Fitting a nanobody to an acidic face of acyl carrier protein

A protein surface rich in carboxylates is awkward to bind. Its charges are well solvated, and a partner that covers them must replace the lost water with hydrogen bonds or opposite charges, while also fitting the nonpolar side chains between them. Such a surface was the site here, on an acyl carrier protein from Eubacteriales.

Target sequence: MALLQLTCNIYGIRMNTVDERLKTIILSTMRIGIDLEDIEEETDLINDLLFDSIQVLRLISRIEEEFAITIENEDSLVELVQNYGLLKGFIEKTVTGDSRC

Starting nanobody: QVQLVESGGGLVQAGGSLRLSCAASGFTFSRNVMAWYRQAPGKEREWVAAIGPRLGVTRYADSVKGRFTISRDNAKNTVYLQMNSLKPEDTAVYYCNVRITIGPGNYEQYWGQGTQVTVSA

In silico complex, binder last:
Amino acid sequence: MALLQLTCNIYGIRMNTVDERLKTIILSTMRIGIDLEDIEEETDLINDLLFDSIQVLRLISRIEEEFAITIENEDSLVELVQNYGLLKGFIEKTVTGDSRC
Amino acid sequence: QVQLVESGGGLVQAGGSLRLSCAASGFTFSRNVMAWYRQAPGKEREWVAAIGPRLGVTRYADSVKGRFTISRDNAKNTVYLQMNSLKPEDTAVYYCNVRITIGPGNYEQYWGQGTQVTVSA
């Protein structure tokens, strides 16, 4: 516990929030130059950002790798990718339950 | 009632340009993905380009990248397709399309009547 928290802040390096990390993954999956600020809580990745099926699969894979989680329910997946805030909240809840940095 | 009315088609020589317009009504234009499709004689209707509602994010079929530009004017409820460097293989009826969300992962699609584009050698 204390070592994990120390590792997150060791040497003055600030660990990015889920919000920052998730937006970075979203933008790296896109080839279109929008900014982090353009992604809002209600952003629909499919309808606002025009993710296709391949990009959704890549996004999910990158999220699973970055946050060390598994996204198993395909029905909730559609709902999650159509609302950035729900996607972020799902990740935050899952990561907090694991108690990792 | 959803209505999409295309215009701007015509006959043009290879290498030329055309701009298509699609006037939309009967739905909240500023909230919906707009797209262009085309259908050549004897072929399946194929997707050409799409534009998202809020951020103006665009997508293009590989066959038109760099030559076609989709844009929208939410104040006029109109979507455009600027077609440059036209080739005979671009000859088709061009259709405007809207995808209206009716639930998570569920959409209804609506189409215009189409506008003919003919590109001569």

Nothing was measured at the bench: all structures and changes in binding came from a model's predictions. Residues are numbered sequentially along each chain, not by an antibody scheme.

At the start, the binder's CDR2 loop lay against the target's Ile32, Asp38, Glu40, Leu49 and Leu50. Val33 of CDR1 rested on the target's Asn47 and Leu50, and CDR3 hydrogen-bonded to Asn47 and Gln82. Each variant was made from, and compared with, the working design, meaning the best one so far.

The first variant was T101Y, in CDR3, where the threonine hydrogen-bonded to the target's Asn47. With this mutation introduced, predicted affinity fell, and it was set aside. The model could not place the variant with confidence. Tyrosine also has a hydroxyl, but on a long, rigid side chain that probably could not serve the same partner.

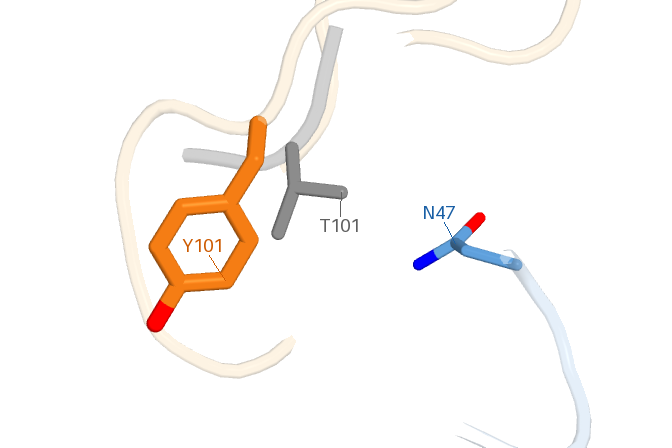
T101Y near the target's Asn47, overlaid on the earlier pose, with the old side chain gray, the new one orange and target residues blue. Here and below, any dashes link polar atoms that lie close in one sampled model; the discussion ignores those that don't recur across predictions.

R54F+R59K changed two CDR2 arginines. Arg54 formed a salt bridge with the target's Glu40 and a hydrogen bond to Thr43, while Arg59 lay against Leu50 and bonded to Gln55. The working design remained the better binder in the prediction. No reliable complex emerged. Removing a positive charge beside carboxylates was a plausible cause, although the two mutations were not separated.

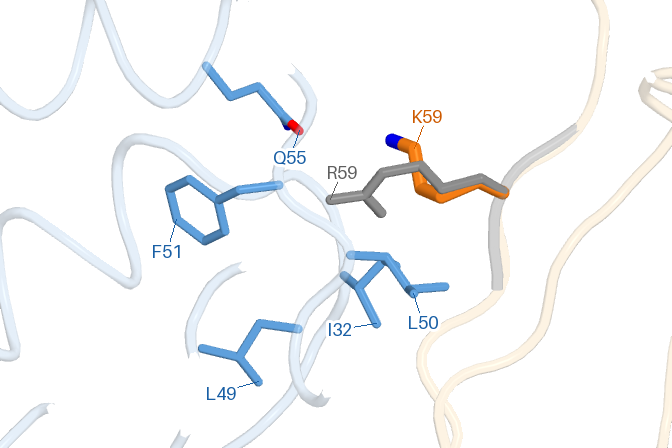
R59K overlaid on the earlier pose, near the target's Leu49, Leu50 and Gln55.

P53A+R59K paired the same lysine substitution with a change at CDR2's Pro53, which only grazed the target's Asn47 and Asp48. The pair produced a predicted gain in binding and entered the working design. Ala53 made a backbone-to-backbone hydrogen bond with the target's Asn47, perhaps because alanine has the amide hydrogen that proline lacks. Lys59 kept the arginine's contacts and added a bond to the backbone of Leu50. The binder's Arg54 exchanged its bond to Thr43 for bonds to Glu42 and Asp48. Either mutation, or both, could have been responsible.

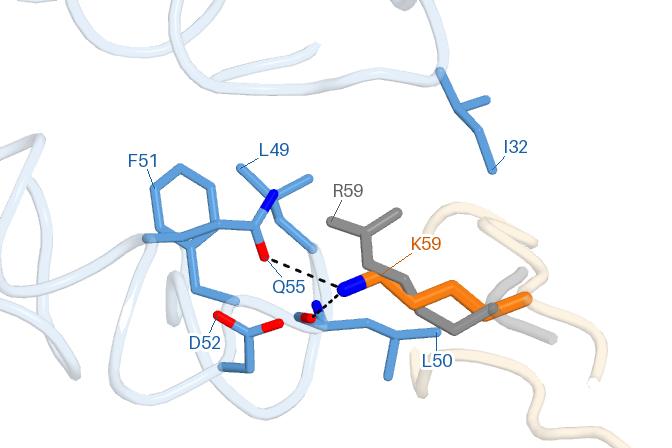
R59K beside the target's Leu50, Asp52 and Gln55.

Next came I51K+R54Y+T101S. In CDR2, Ile51 brushed the target's Leu50 and Arg54 engaged Glu42 and Asp48; in CDR3, Thr101 bonded to Asn47. Incorporating all three sharply reduced modelled affinity, and they were discarded. The binding geometry became uncertain. The lost charge at 54 may have mattered, as may a lysine at 51, a position that usually faces a nanobody's core.

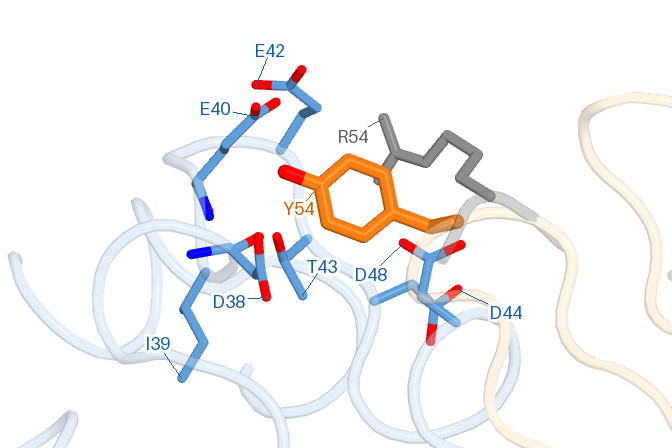
R54Y overlaid on the earlier pose, near the target's Glu40, Glu42 and Asp48.

G52D+T58S altered two CDR2 residues in marginal contact, Gly52 with the target's Asn47, Asp48 and Leu50, and Thr58 with Ile32 and Leu50. It left the predicted hold on the target far looser and was dropped. No convincing pose was found. A new carboxylate close to the target's Asp48 could have been repelled, though the serine's share was unknown.

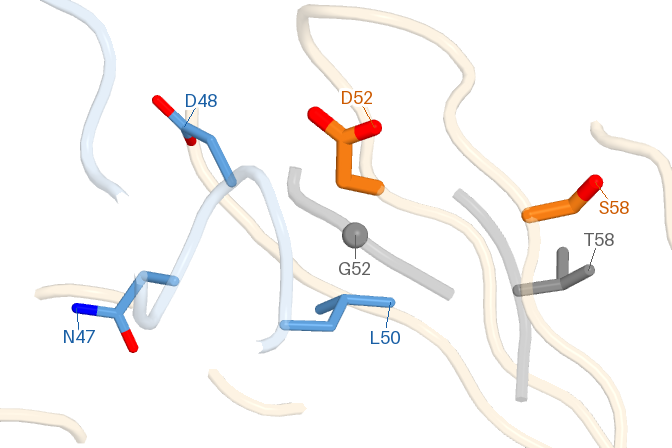
G52D+T58S with the target's Asn47, Asp48 and Leu50.

R31S shortened a CDR1 arginine that had no steady partner on the target. When this mutation was made, computed binding stayed about the same, so the working design kept its arginine. Serine found no lasting contact either, which suggested that the position contributed little at this stage.

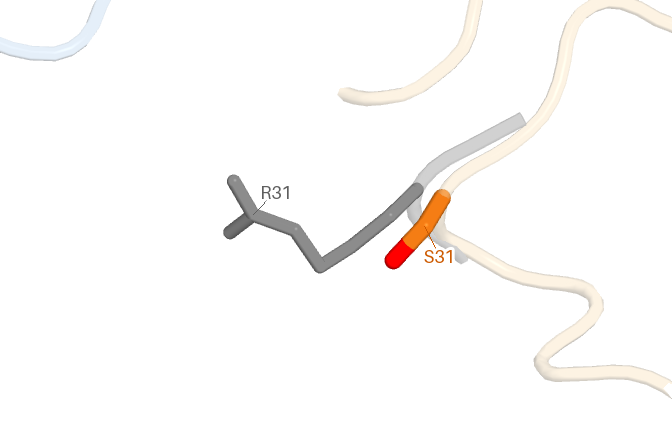
R31S, with no target residue near enough to be drawn.

A53P+K59R+N106Y restored two starting residues and changed Asn106 of CDR3, which made no steady contact. Ala53 had its backbone bond to the target's Asn47, and Lys59 engaged Leu50 and Gln55. With these mutations introduced, predicted affinity fell steeply, and none was kept. The variant could not be placed reliably. Undoing the earlier gain probably contributed, but the tyrosine may have added a cost of its own.

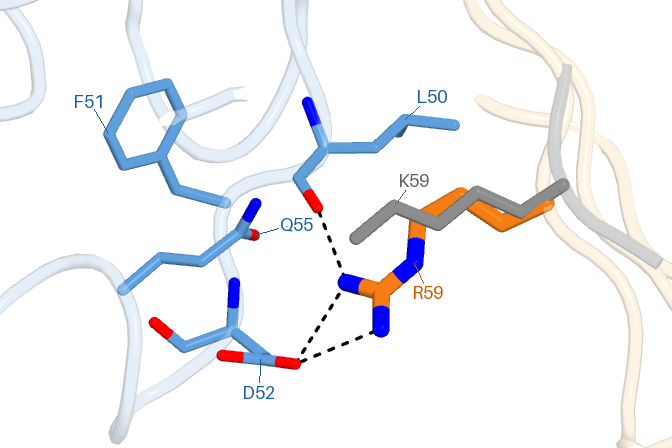
K59R near the target's Leu50, Asp52 and Gln55.

A53L put a larger side chain on the residue whose backbone bonded to the target's Asn47. This variant was predicted to outperform the working design, and replaced it. Leu53 itself had no steady target contact. The binder's Arg54 lost its bonds involving backbone atoms at Glu42 and Asp48 but regained a salt bridge with Glu40, and its Leu55 settled against Asp48. The benefit therefore seemed indirect, perhaps a repositioning of the loop.

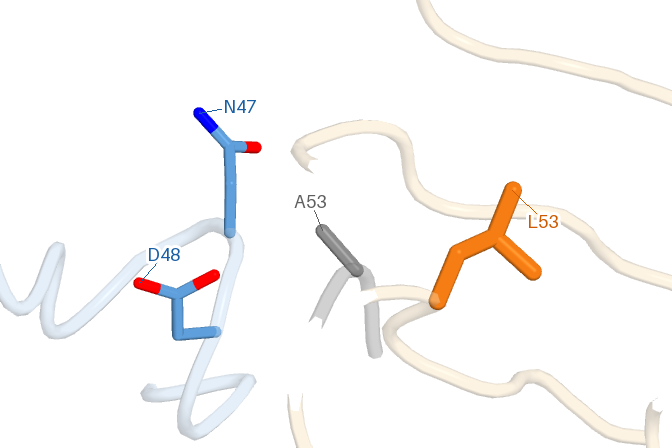
A53L beside the target's Asn47 and Asp48.

R99N replaced a CDR3 arginine that hydrogen-bonded to the target's Asn47. Introduced into the working design, it produced a large loss in predicted binding and was rejected. Asn99 made no steady contact, and new packing of the binder's Tyr107 on Asn47 did not compensate. Asparagine was probably too short to reach, and it also removed a positive charge facing an acidic protein.

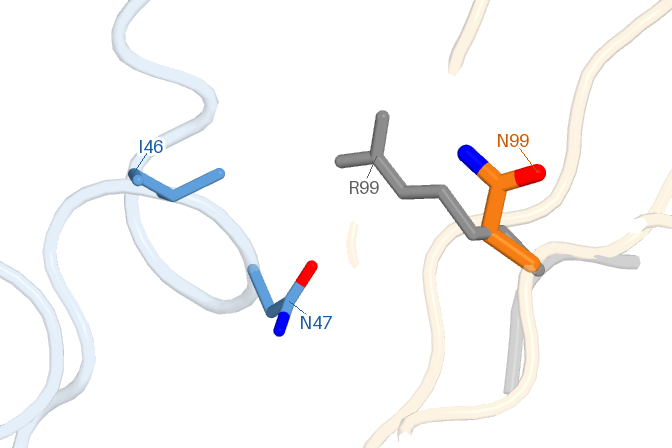
R99N near the target's Ile46 and Asn47.

R54T+G105H involved both CDR2 and CDR3. Arg54 now formed salt bridges with the target's Glu40, Glu42 and Asp48, and the backbone of Gly105 bonded to Gln82. Incorporating the pair greatly reduced expected affinity, so the working design stood. No dependable arrangement was obtained. Threonine could not replace the ionic contacts, and histidine may have disturbed a turn suited to glycine.

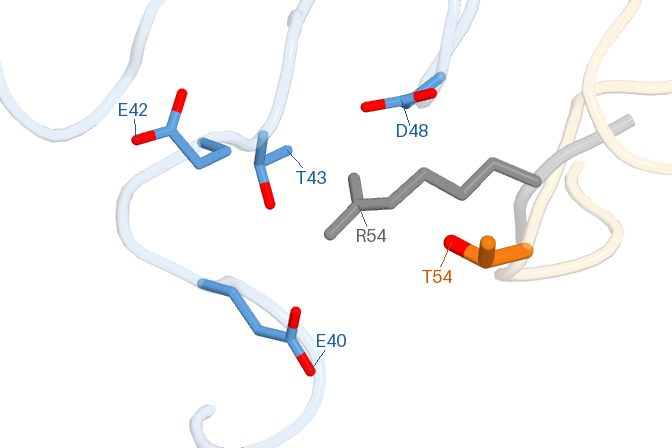
R54T with the target's Glu40, Glu42, Thr43 and Asp48.

L55N exchanged a CDR2 leucine, packed against the target's Asp48, for a polar residue of similar size. It left the modelled grip much looser and was not retained. The model gave no trustworthy complex. Leucine's nonpolar surface may have supported the loop or its fit, but one contact hardly explained so large an effect.

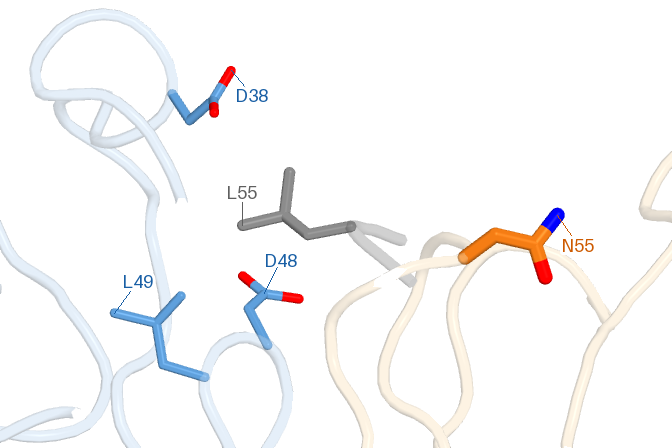
L55N overlaid on the earlier pose, near the target's Asp38, Asp48 and Leu49.

P104M changed the CDR3 proline resting on the target's Glu79. When it was made, predicted binding went down, and proline stayed. Methionine touched both Glu79 and Gln82, so the contacts did not account for the decline. Proline's ring may have held the loop in a useful shape.

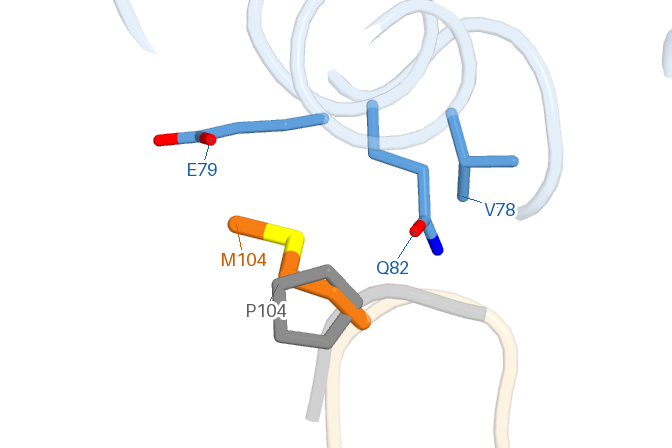
P104M beside the target's Val78, Glu79 and Gln82.

R31K returned to CDR1, where the binder's Arg31 had by now acquired a salt bridge with the target's Asp48 and contacts with Glu42, including a bond to its backbone. With lysine introduced, computed affinity dropped markedly, and the mutation was abandoned. The variant lacked a well-defined pose. Keeping the charge was evidently not enough; lysine may have been unable to reproduce arginine's hydrogen-bonding geometry.

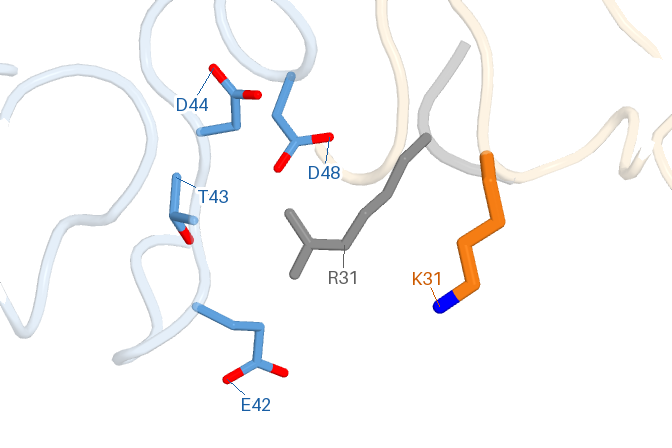
R31K overlaid on the earlier pose, near the target's Glu42 and Asp48.

K59R+P104G altered Pro104, which lay on the target's Glu79, and Lys59, which engaged Leu50 and Gln55 and now formed a salt bridge with Asp52. The working design was predicted to be much the better binder and was kept. The variant's placement was unresolved. A looser CDR3 would fit the methionine result, but the bulkier arginine at 59 could also have contributed.

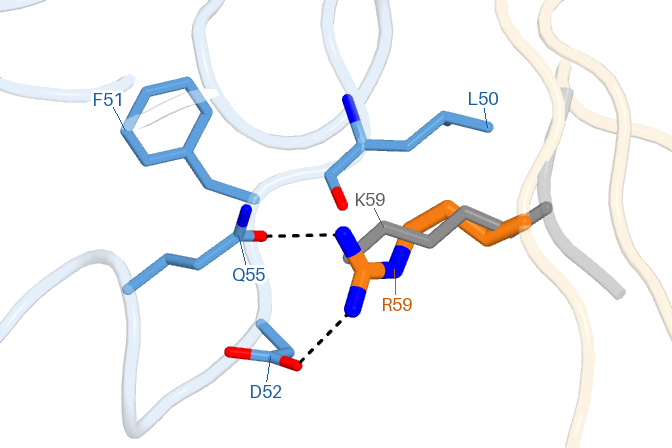
K59R with the target's Leu50, Phe51, Asp52 and Gln55.

R54Y was then tested alone, replacing the arginine paired with the target's Glu40, Glu42 and Asp48. It produced a large predicted loss in binding and was discarded. Again no credible pose appeared. This variant isolated position 54, supporting the inference that a neutral ring could not substitute for a cation among these carboxylates.

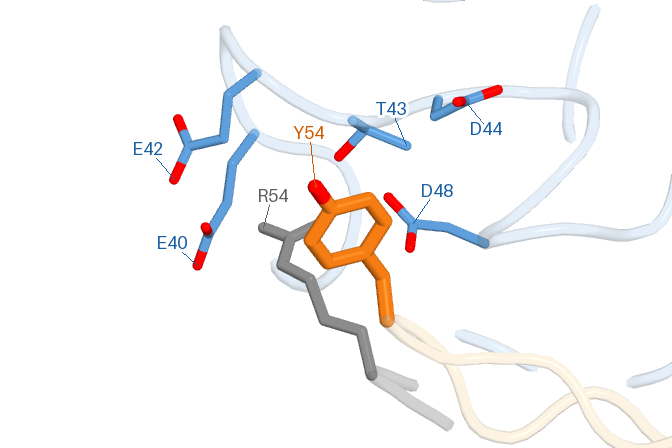
R54Y overlaid on the earlier pose, near the target's Glu40, Glu42 and Asp48.

G52A added a methyl group where glycine made only glancing contact with the target's Asn47 and Leu50. Incorporating it boosted predicted affinity, and it joined the working design. Ala52 packed against the target's Asp48 and Leu50, while the binder's Leu55 lost its contact with Asp48. The methyl probably filled a small gap without the charge that aspartate had brought there.

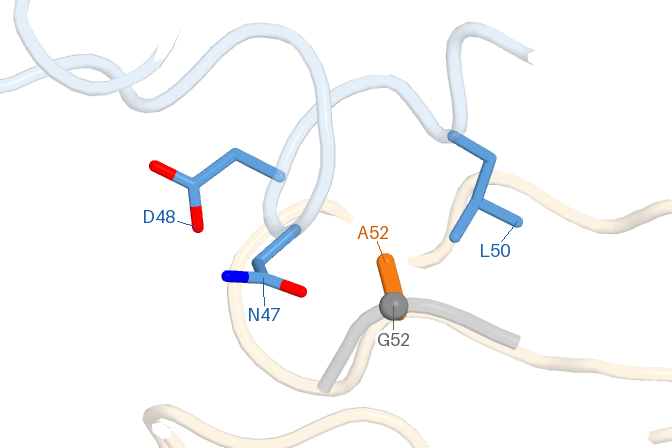
G52A beside the target's Asn47, Asp48 and Leu50.

R31S+R54K+G103R touched all three loops. The binder's Arg31 engaged the target's Glu42 and Asp48, Arg54 engaged Glu40, Thr43 and Asp48, and Gly103 skimmed Gln82. The combination left the predicted hold tighter and was carried forward. Ser31 hydrogen-bonded to Asp48, Lys54 formed a salt bridge with Glu42 and packed on Asp48, and Arg103 had no steady partner. A short donor and a single cation may have shared this patch more comfortably than two arginines, but no one mutation could be credited.

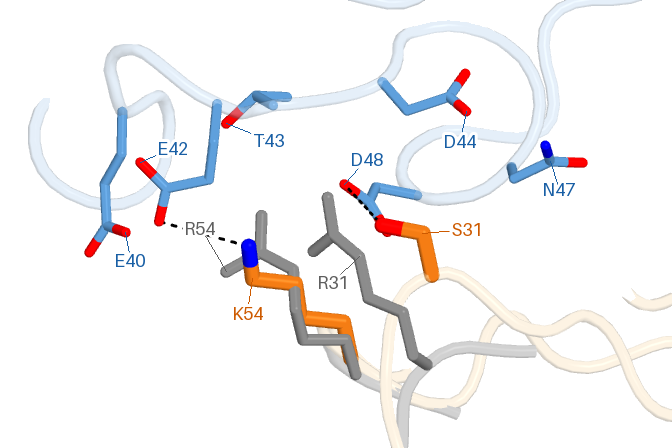
R54K and R31S with the target's Glu40, Glu42, Asn47 and Asp48.

That variant was the best overall, differing from the start by R31S+G52A+P53L+R54K+R59K+G103R. It was predicted to bind far better than the starting nanobody, although confidence in its modelled interface was only moderate.

Final sequence: QVQLVESGGGLVQAGGSLRLSCAASGFTFSSNVMAWYRQAPGKEREWVAAIALKLGVTKYADSVKGRFTISRDNAKNTVYLQMNSLKPEDTAVYYCNVRITIRPGNYEQYWGQGTQVTVSA

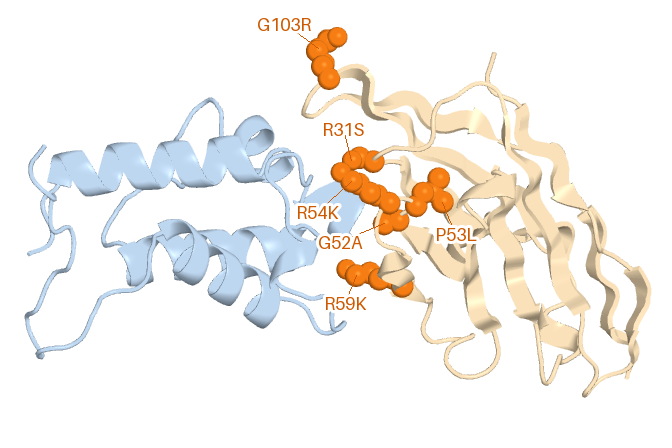
The final complex, with the target pale blue, the binder pale orange and side chains that differ from the start as orange spheres.

The predictions favored a binder that met the target's acidic patch around Glu42 and Asp48 with a cation at position 54, either arginine or, in the final combination, lysine, accompanied by serine at 31. Around the target's Leu50 they favored compact nonpolar side chains at binder positions 33, 52 and 57, with Lys59 reaching on to Asp52 and Gln55. The target's Asn47 took hydrogen bonds from the binder's Arg99 and Thr101, while Glu79 and Gln82 were met by its Pro104 and the backbone of Gly105. Leucines at 53 and 55 were also preferred, despite having no steady contacts in the final model.

The predictions argued against neutral residues at 54, asparagine at 55 or 99, tyrosine at 101, lysine at 31 and replacing Pro104. An acid at 52 and a return to arginine at 59 also looked unfavorable, though both were tested only alongside other mutations. Overall, the model favored positive charge placed precisely against the carboxylates, with close nonpolar packing beside it.